Student: The target is an Ig-like domain-containing protein from Neoptera, possibly just one domain of it, and the design is an 87-residue minibinder.

Target: MRSFSRWKLLSGVVEELLFDGNGQISQTEIEPEFLQPLENLTVTQGRDVVFTCVVNHLGQYKVAWIKSDSKAILAIHTHLVAHNLRLGVTHNGHNTWKLHISNVQKNDSGTYMCQINTDPMRSQTSLLNY

Starting binder: SQALLLGFMMRLESFKEPLKRLRKDRKEGKLTKRVIKSYLRPLLKFIRYFGRNTQKPLSKEQRAVADEAEKVAVESIKILAEELAKQ

Structure prediction before any mutation:
């Protein structure tokens, strides 16, 4: 019987630490933005494909890859979540996240999504045609 | 729902590196008052996100992630409060 009060208590403690004689702290945050849409891809059997998500000002936010028609979480940031050996995720150290699918199979077709954990979440969608 | 679980997982993931860095900064004696406040601001957003999104019953998976997030928040608060008291 303390779940709500726990989070409220924790936020109250942090607020007091921030309010230590400095008053209300106003913060302007630069929200991340997608620099380009994801492109739809058409692929023949056995080829490799790469989805490219380019995000400016990501900061502390994370990118997730989702197969949105199956609602499967594929990767969060640089870590694969899905148990599929043909998937890979790479990051260029800056603003570009890539989802790799090697040896594309018929069941890989469908919609894929690059999501950013802003509030509300923002996303770009791509269709993989097989 | 799946959207809430994803949001929980992404928010928890986004705070793992800050917590590691906070532990390192403490060990190296780099936690000045200004640096402590730079950690506190994102921590407040993290706590408020989970406070808003745990008002209703959670699935087993959602609850597990929220419980881990609480542990992260509690450890972060402990470090920052103790270090701020030294200032």
């Amino acid at each position: 019987m303390r779940s709500f009060s726990r989070w409220k208590l924790l936020s109250g403690v942090v607020e007091e630490l921030l309010f230590d004689g400095n008053g209300q702290i106003s913060q302007t945050e630069i929200e991340p933005e997608f620099l380009q849409p994801l492109e739809n891809l058409t692929v023949t059997q056995g080829r490799d494909v790469v989805f490219t998500c380019v995000v400016n000002h990501l900061g502390q936010y994370k990118v997730a890859w989702i197969k949105s028609d199956s609602k499967a979480i594929l990767a969060i940031h640089t870590h694969l979540v899905a148990h599929n050996l043909r998937l890979g995720v790479t990051h260029n150290g800056h603003n570009t996240w890539k989802l790799h699918i090697s040896n594309v199979q018929k069941n890989d077709s469908g919609t894929y999504m690059c999501q950013i954990n802003t509030d509300p979440m923002r996303s770009q969608t791509s269709l993989l045609n097989y | 729902s799946q959207a809430l679980l994803l949001g929980f997982m992404m928010r928890l993931e986004s705070f793992k590196e800050p917590l590691k860095r906070l532990r390192k900064d403490r060990k190296e004696g780099k936690l000045t008052k200004r640096v402590i406040k730079s950690y506190l601001r994102p921590l407040l957003k993290f706590i408020r996100y989970f406070g808003r999104n745990t008002q209703k019953p959670l699935s087993k998976e959602q609850r597990a992630v929220a419980d881990e997030a609480e542990k992260v928040a509690v450890e972060s608060i402990k470090i920052l409060a103790e270090e701020l008291a030294k200032q």

What is the site like?

Tutor: The binder's three helices meet two target surfaces. Helices 2 and 3 lie along a target helix bearing Trp7, Leu10, Val14 and Leu17, while helix 1 rests on strands and loops around Lys62, Ile76 and Asn117. Every structure and every gain or loss here is computed, not measured. Each variant is compared with the template, the best design so far.

Student: Binder Ile47 sits against target Trp7, Leu10 and Ser11, which Ala73 partly grazes. If I47E and A73D were the only differences, would predicted binding stay the same?

Tutor: No, it would decrease, and no reliable pose emerges. A largely hydrophobic face probably resists burying acids, though neither mutation can be singled out.

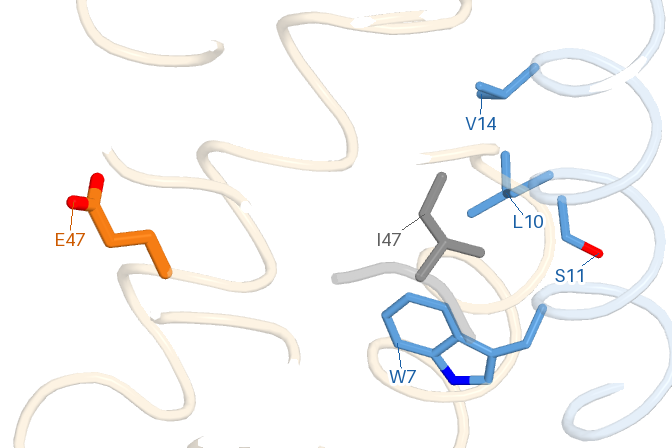
I47E overlaid on the earlier pose near target Trp7, Leu10, Ser11 and Val14, with the old side chain gray, the new one orange and target residues blue. Dashes in these pictures mark polar contacts in a single prediction; the text follows the consensus of the predictions, so the two can differ.

Student: Binder Arg11 hydrogen-bonds to the backbone of target Asn117, and Arg63 has no lasting contact. Would R11N with R63Q likely compromise the hold?

Tutor: Unlikely; the predicted hold tightens, making this the template. Asn11 only brushes Asn117, but binder Ser14 gains hydrogen bonds to Asn117 and the Gln60 backbone. Those may help, though credit cannot be divided between the mutations.

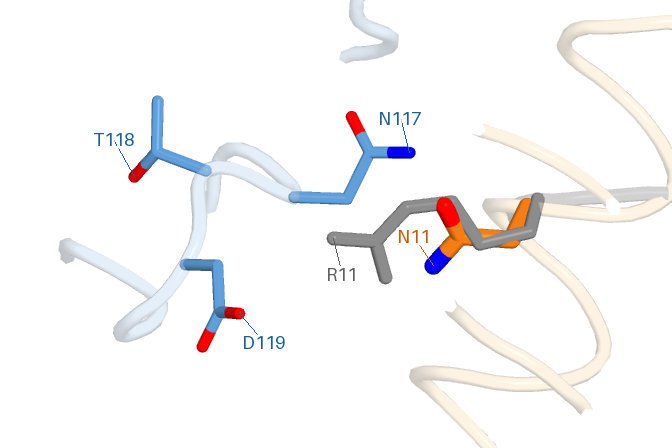
R11N beside target Asn117, Thr118 and Asp119.

Student: Binder Leu6 touches target Ile66 and Ile73, and Ala81 touches Leu17. Is predicted binding worse or better with L6F and A81V?

Tutor: Worse. Phe6 finds no new partners, Val81 hardly reaches Leu17, and binder Leu84 loses it. The extra bulk may disturb the fit.

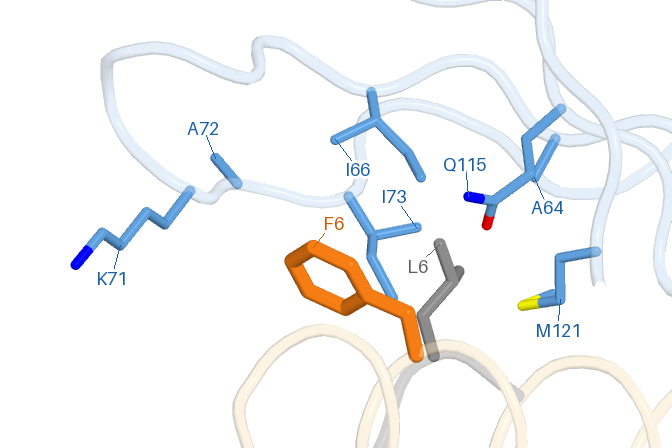
L6F near target Ile66 and Ile73.

Student: Binder Ser14 has its two hydrogen bonds, and Phe50 leans on target Trp7. Does the S14R, F50H variant outperform the template?

Tutor: No, it is predicted to underperform. Arg14 lies against Gln60 and Tyr61 without either bond, while His50 still meets Trp7. The lost bonds or the more polar ring could be responsible.

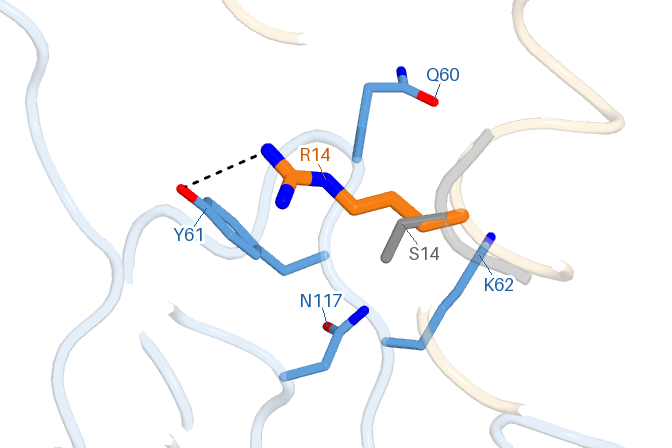
S14R among target Gln60, Tyr61, Lys62 and Asn117.

Student: Binder Met10 nestles among target Val63, Ala64, Ile76, Ile116, Asn117 and Met121, and Ile77 covers Leu10 and Val14. Do M10F and I77F gain affinity?

Tutor: No, they reduce predicted affinity. Phe10 adds Lys62 and Gln115, Phe77 trades Leu10 for Val13 and Leu17, and binder Ser14 loses its Gln60 bond. Rigid rings may fit less well despite touching more.

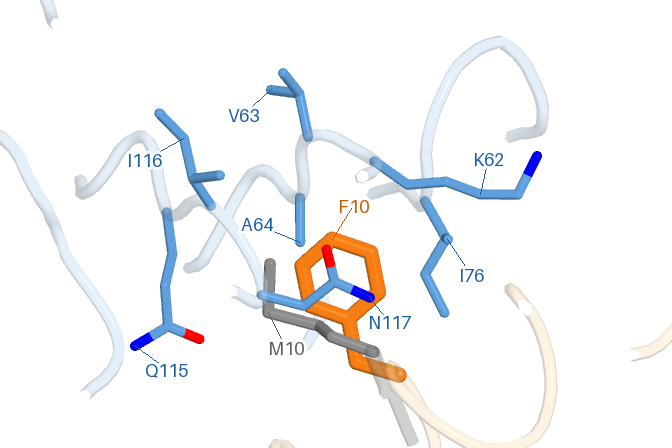
M10F amid target Val63, Ala64, Ile76, Ile116 and Asn117.

Student: Binder Glu70 forms a salt bridge with target Arg6 and touches Trp7. Does E70K make the binder stick better?

Tutor: Yes, predicted binding improves, and this becomes the template. Lys70 keeps both neighbours but puts a positive charge near Arg6. Binder Gln2 picks up packing with Lys71, and Arg41 with Ile25, yet the contacts offer no clear explanation.

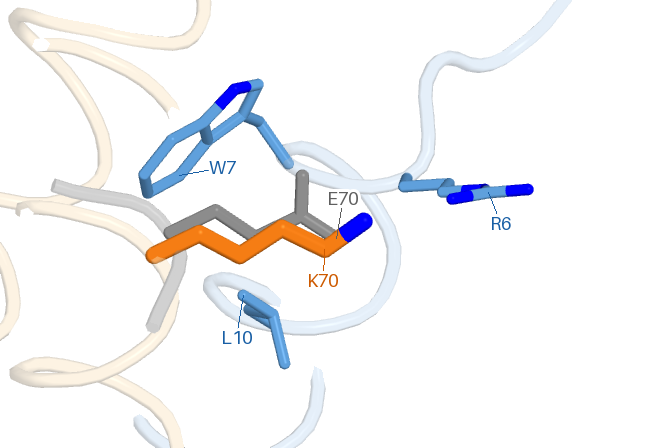
E70K next to target Arg6, Trp7 and Leu10.

Student: Binder Gly7 just grazes target Met121. With only G7E changed, would binding stay the same?

Tutor: No, it is predicted to fall sharply. Glu7 presses on Met121, and binder Thr54 loses Trp7. A charged side chain probably suits this spot beside a nonpolar residue poorly.

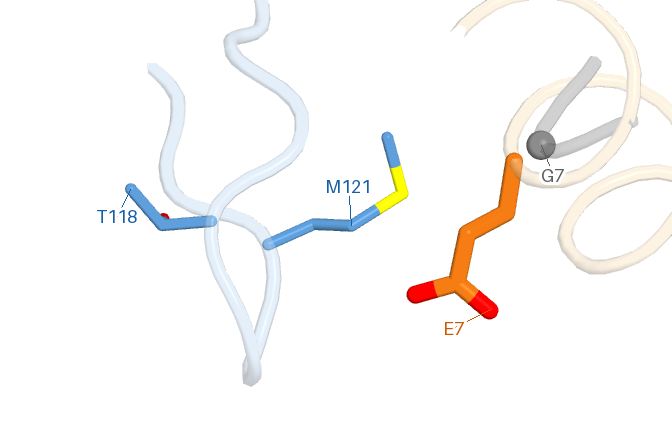
G7E by target Thr118 and Met121.

Student: Binder Ser14 bonds to target Gln60 and Asn117 and touches Lys62. Would S14D likely compromise the hold?

Tutor: Yes, severely, in the prediction. Asp14 keeps the Asn117 bond and forms a salt bridge with Lys62, but loses the Gln60 bond. Serine's hydroxyl can donate to a backbone carbonyl, which a carboxylate cannot, and that may matter more.

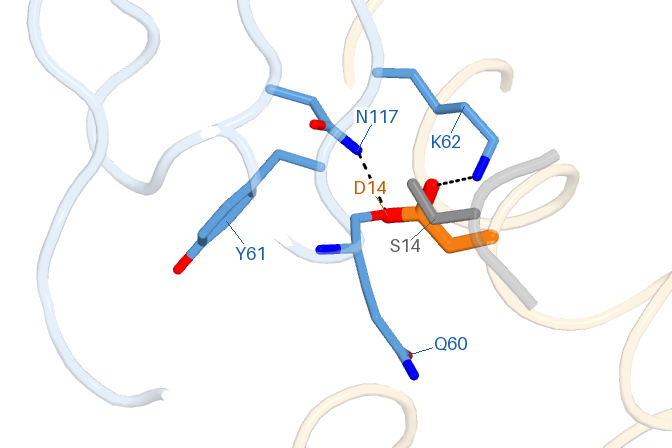
S14D among target Gln60, Lys62 and Asn117.

Student: Binder Met10 fills its pocket, with a backbone bond to target Asn117, which Asn11 skims. Is binding worse or better with M10L and N11Y?

Tutor: Predicted to be much worse. Leu10 gains Lys62 but loses Val63, Ile116 and that bond, while Tyr11 adds nothing. Methionine's flexible reach may suit the pocket, though tyrosine could share the blame.

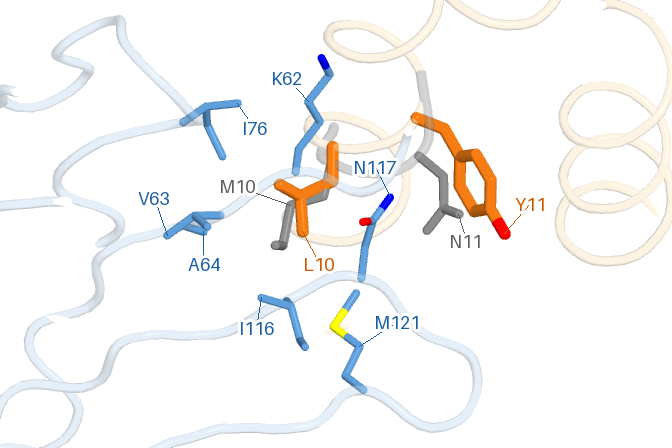
M10L and N11Y near target Val63, Ile116 and Asn117.

Student: Binder Arg41 rests on target Ile25 and Gln27, and Ala69 scarcely meets Trp7. Does the R41Y, A69S variant outperform the template?

Tutor: No, it is predicted to underperform badly. Tyr41 contacts Leu18, Ile25, Ser26 and Glu29, and Ser69 stays marginal. The pose shifts and helix 1 loses contacts with Lys71, Met121 and Lys62, which may account for the drop.

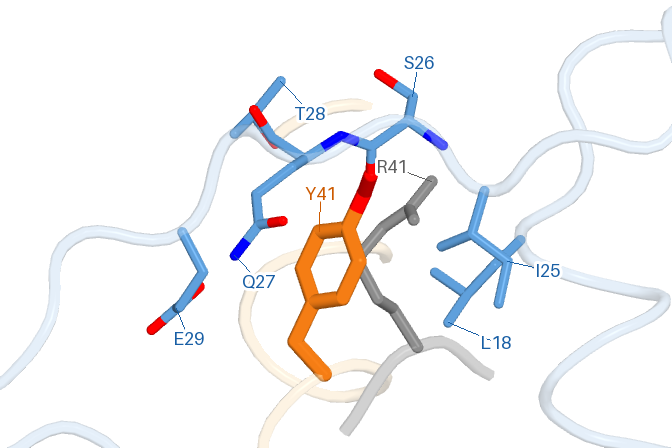
R41Y near target Leu18, Ile25, Ser26 and Glu29.

Student: Neither binder Pro42 nor Gln62 consistently touches the target. Do P42D and Q62A gain affinity?

Tutor: Yes, predicted affinity improves, and both enter the template. Asp42 meets Gln60, despite the like charge of nearby Glu29, while Ala62 makes no steady contact. Binder Phe15 now reaches Trp7, and Glu17 forms a salt bridge with Lys62. Removing proline might let helix 2 settle, though alanine also favors helices.

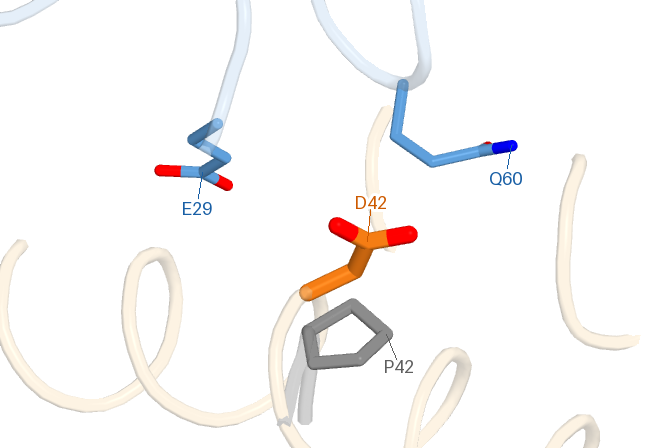
P42D near target Glu29 and Gln60.

Student: Binder Glu17 packs and pairs with target Lys62, and Lys70 lies against Arg6 and Trp7. Do E17D and K70E make the binder stick better?

Tutor: No, predicted binding gets far worse. Asp17 keeps the salt bridge without the packing, and Glu70 pairs with Arg6. Binder Phe15 loses Trp7, and Asp42 and Phe46 lose Gln60, perhaps outweighing the charge pairing.

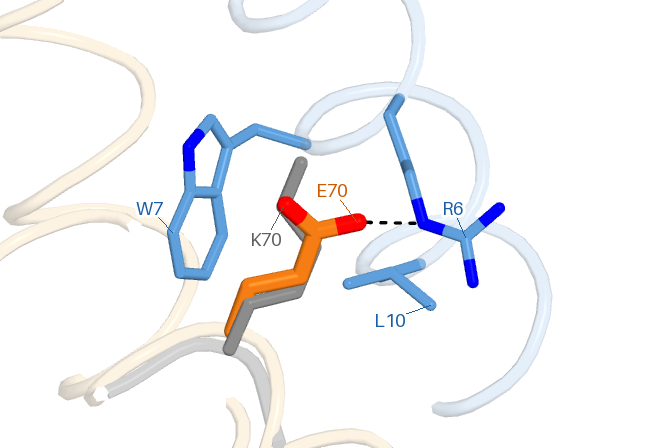
K70E beside target Arg6, Trp7 and Leu10.

Student: If E17D, at that Lys62 contact, were the only difference, would binding stay the same?

Tutor: No, it is predicted to decrease. Asp17 hardly reaches Lys62, and the same Trp7 and Gln60 contacts go. Glutamate's extra methylene probably helps it lie along the lysine.

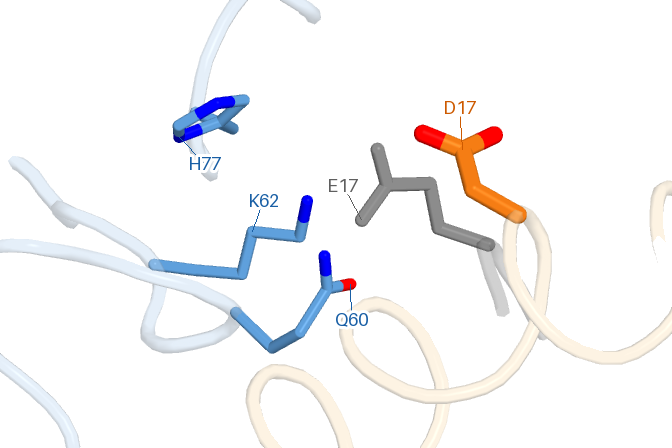
E17D near target Gln60, Lys62 and His77.

Student: Binder Gly7 still only brushes target Met121. Would G7E likely compromise this template's hold?

Tutor: Yes, the predicted hold weakens, though less steeply than before. Glu7 again meets Met121, while binder Gln2 loses its bond to Lys71 and Met9 loses Val81. Helix 1 may be nudged aside.

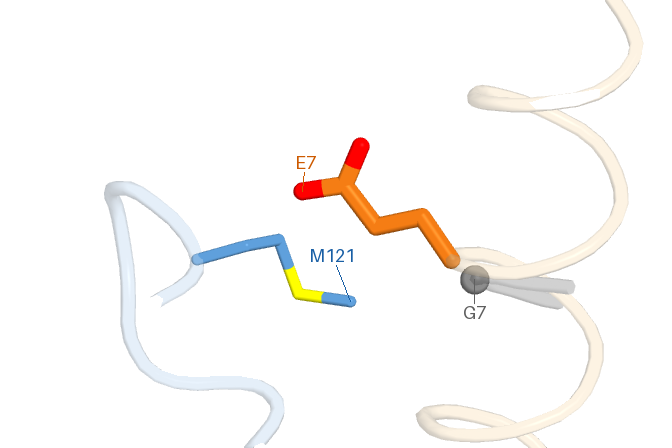
G7E beside target Met121.

Student: Binder Phe46 lies on target Gln60 and Tyr61. Is binding worse or better with F46I plus G7E, by Met121?

Tutor: Far worse, as modelled. Glu7 contacts Met121, and Ile46 has no stable partner. The drop exceeds that of G7E alone, suggesting the ring bridges a gap that isoleucine cannot.

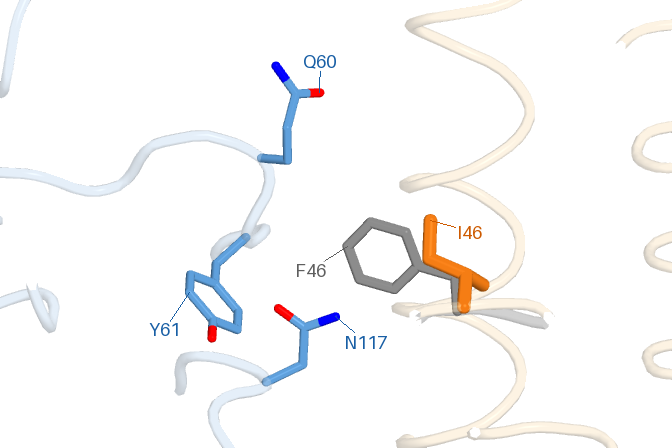
F46I near target Gln60, Tyr61 and Asn117.

Student: Binder Lys70 remains against target Arg6 and Trp7. Does the lone K70E variant outperform the template?

Tutor: No, it is predicted to fall far short. The Arg6 salt bridge returns, but binder Phe15, Glu17 and Asp42 lose packing with Trp7, Lys62 and Gln60. The cost may lie in how the whole binder sits, since the local contacts don't explain it.

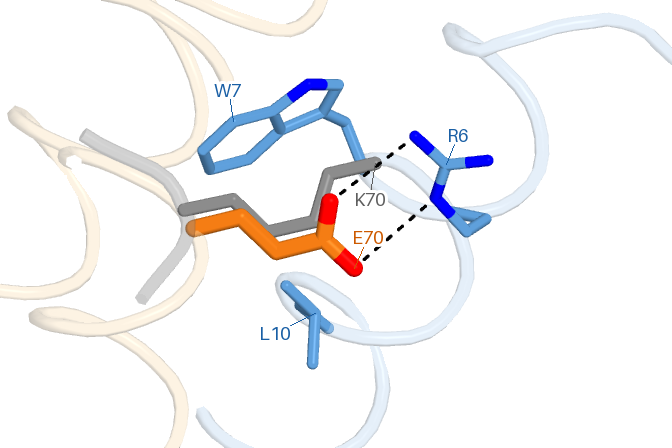
K70E against target Arg6, Trp7 and Leu10.

Student: Do G7E, near target Met121, and K70E, near Arg6 and Trp7, gain affinity together?

Tutor: No, they greatly reduce predicted affinity. Glu7 meets Met121, Glu70 pairs with Arg6, and binder Met10 loses Ile76. Each mutation is unfavorable alone, and neither appears to rescue the other.

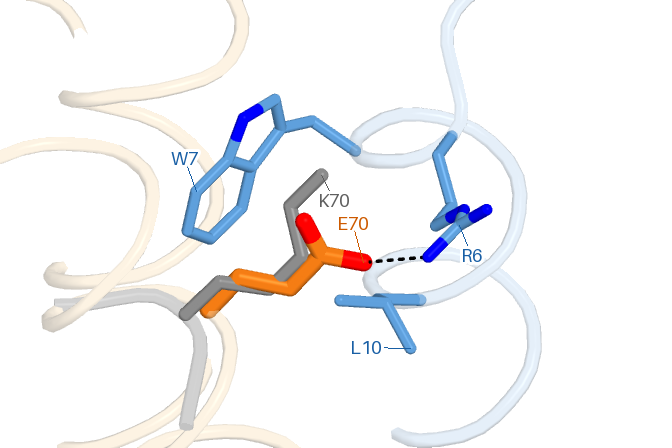
K70E with target Arg6, Trp7 and Leu10.

Student: Binder Ala73 lightly touches target Trp7 and Leu10, next to Lys70's contact with Arg6. Do K70E and A73S make the binder stick better?

Tutor: No, predicted binding is much poorer. Ser73 stays peripheral, Glu70 pairs with Arg6, and binder Glu17 loses Lys62. K70E alone could account for this, leaving serine's effect unclear.

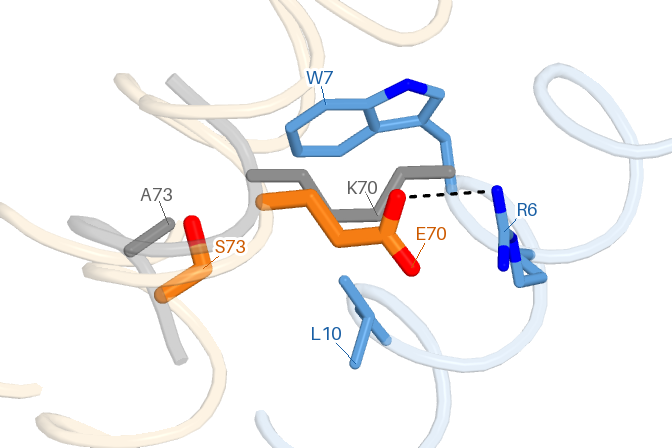
K70E and A73S near target Arg6, Trp7 and Leu10.

Student: If G7E, by target Met121, and E17D, at the Lys62 salt bridge, were the only differences, would binding stay the same?

Tutor: No, it is predicted to decrease. Asp17 keeps both packing and salt bridge here, but Glu7 meets Met121 and binder Met10 loses Ile76. Crowding at position 7 may be enough.

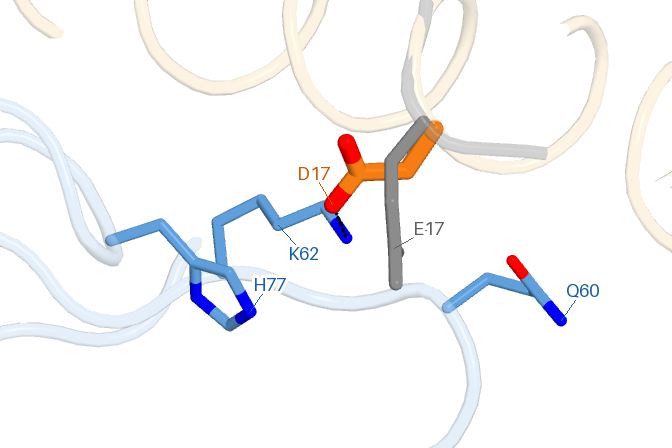
E17D by target Gln60, Lys62 and His77.

Student: Which design comes out best overall?

Tutor: The one carrying R11N, P42D, Q62A, R63Q and E70K. Its predicted binding is far better than the start's, with a confidently modelled interface.

Final binder: SQALLLGFMMNLESFKEPLKRLRKDRKEGKLTKRVIKSYLRDLLKFIRYFGRNTQKPLSKEAQAVADEAKKVAVESIKILAEELAKQ

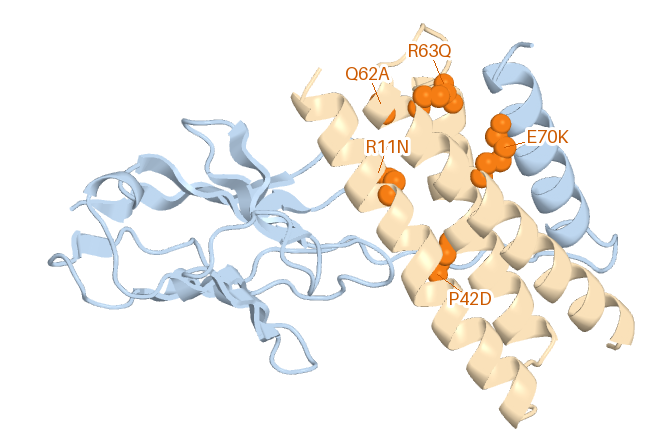
The whole final complex, with the target pale blue, the binder pale orange and side chains that differ from the start as orange spheres.

Student: So what does this target want from a binder?

Tutor: The predictions favor a hydrophobic face along the target helix, from binder Leu40, Leu44, Ile47, Phe50, Val74, Ile77 and Leu84. Salt bridges flank it, joining binder Lys33 and Lys37 to target Asp20, Lys45 to Glu29, Arg48 to Glu15 and Arg52 to Asp119, although those pairs are not probed by mutation.

On the other surface, they favor flexible Met10 in the pocket by target Val63 and Ile116, tiny Gly7 beside Met121, and Ser14 bonding to Gln60 and Asn117. Binder Glu17 supplies an acid long enough for Lys62, and Phe46 a ring for Gln60 and Tyr61. At binder position 70, lysine beats glutamate despite target Arg6.

They disfavor acids at binder positions 7, 14 and 70, or at 47 and 73 together. Variants with new aromatic rings at 6, 10, 11, 41 or 77 also fare worse, though always with a second mutation. An added salt bridge or contact is no guarantee of a predicted gain, so check what the rest of the interface gives up.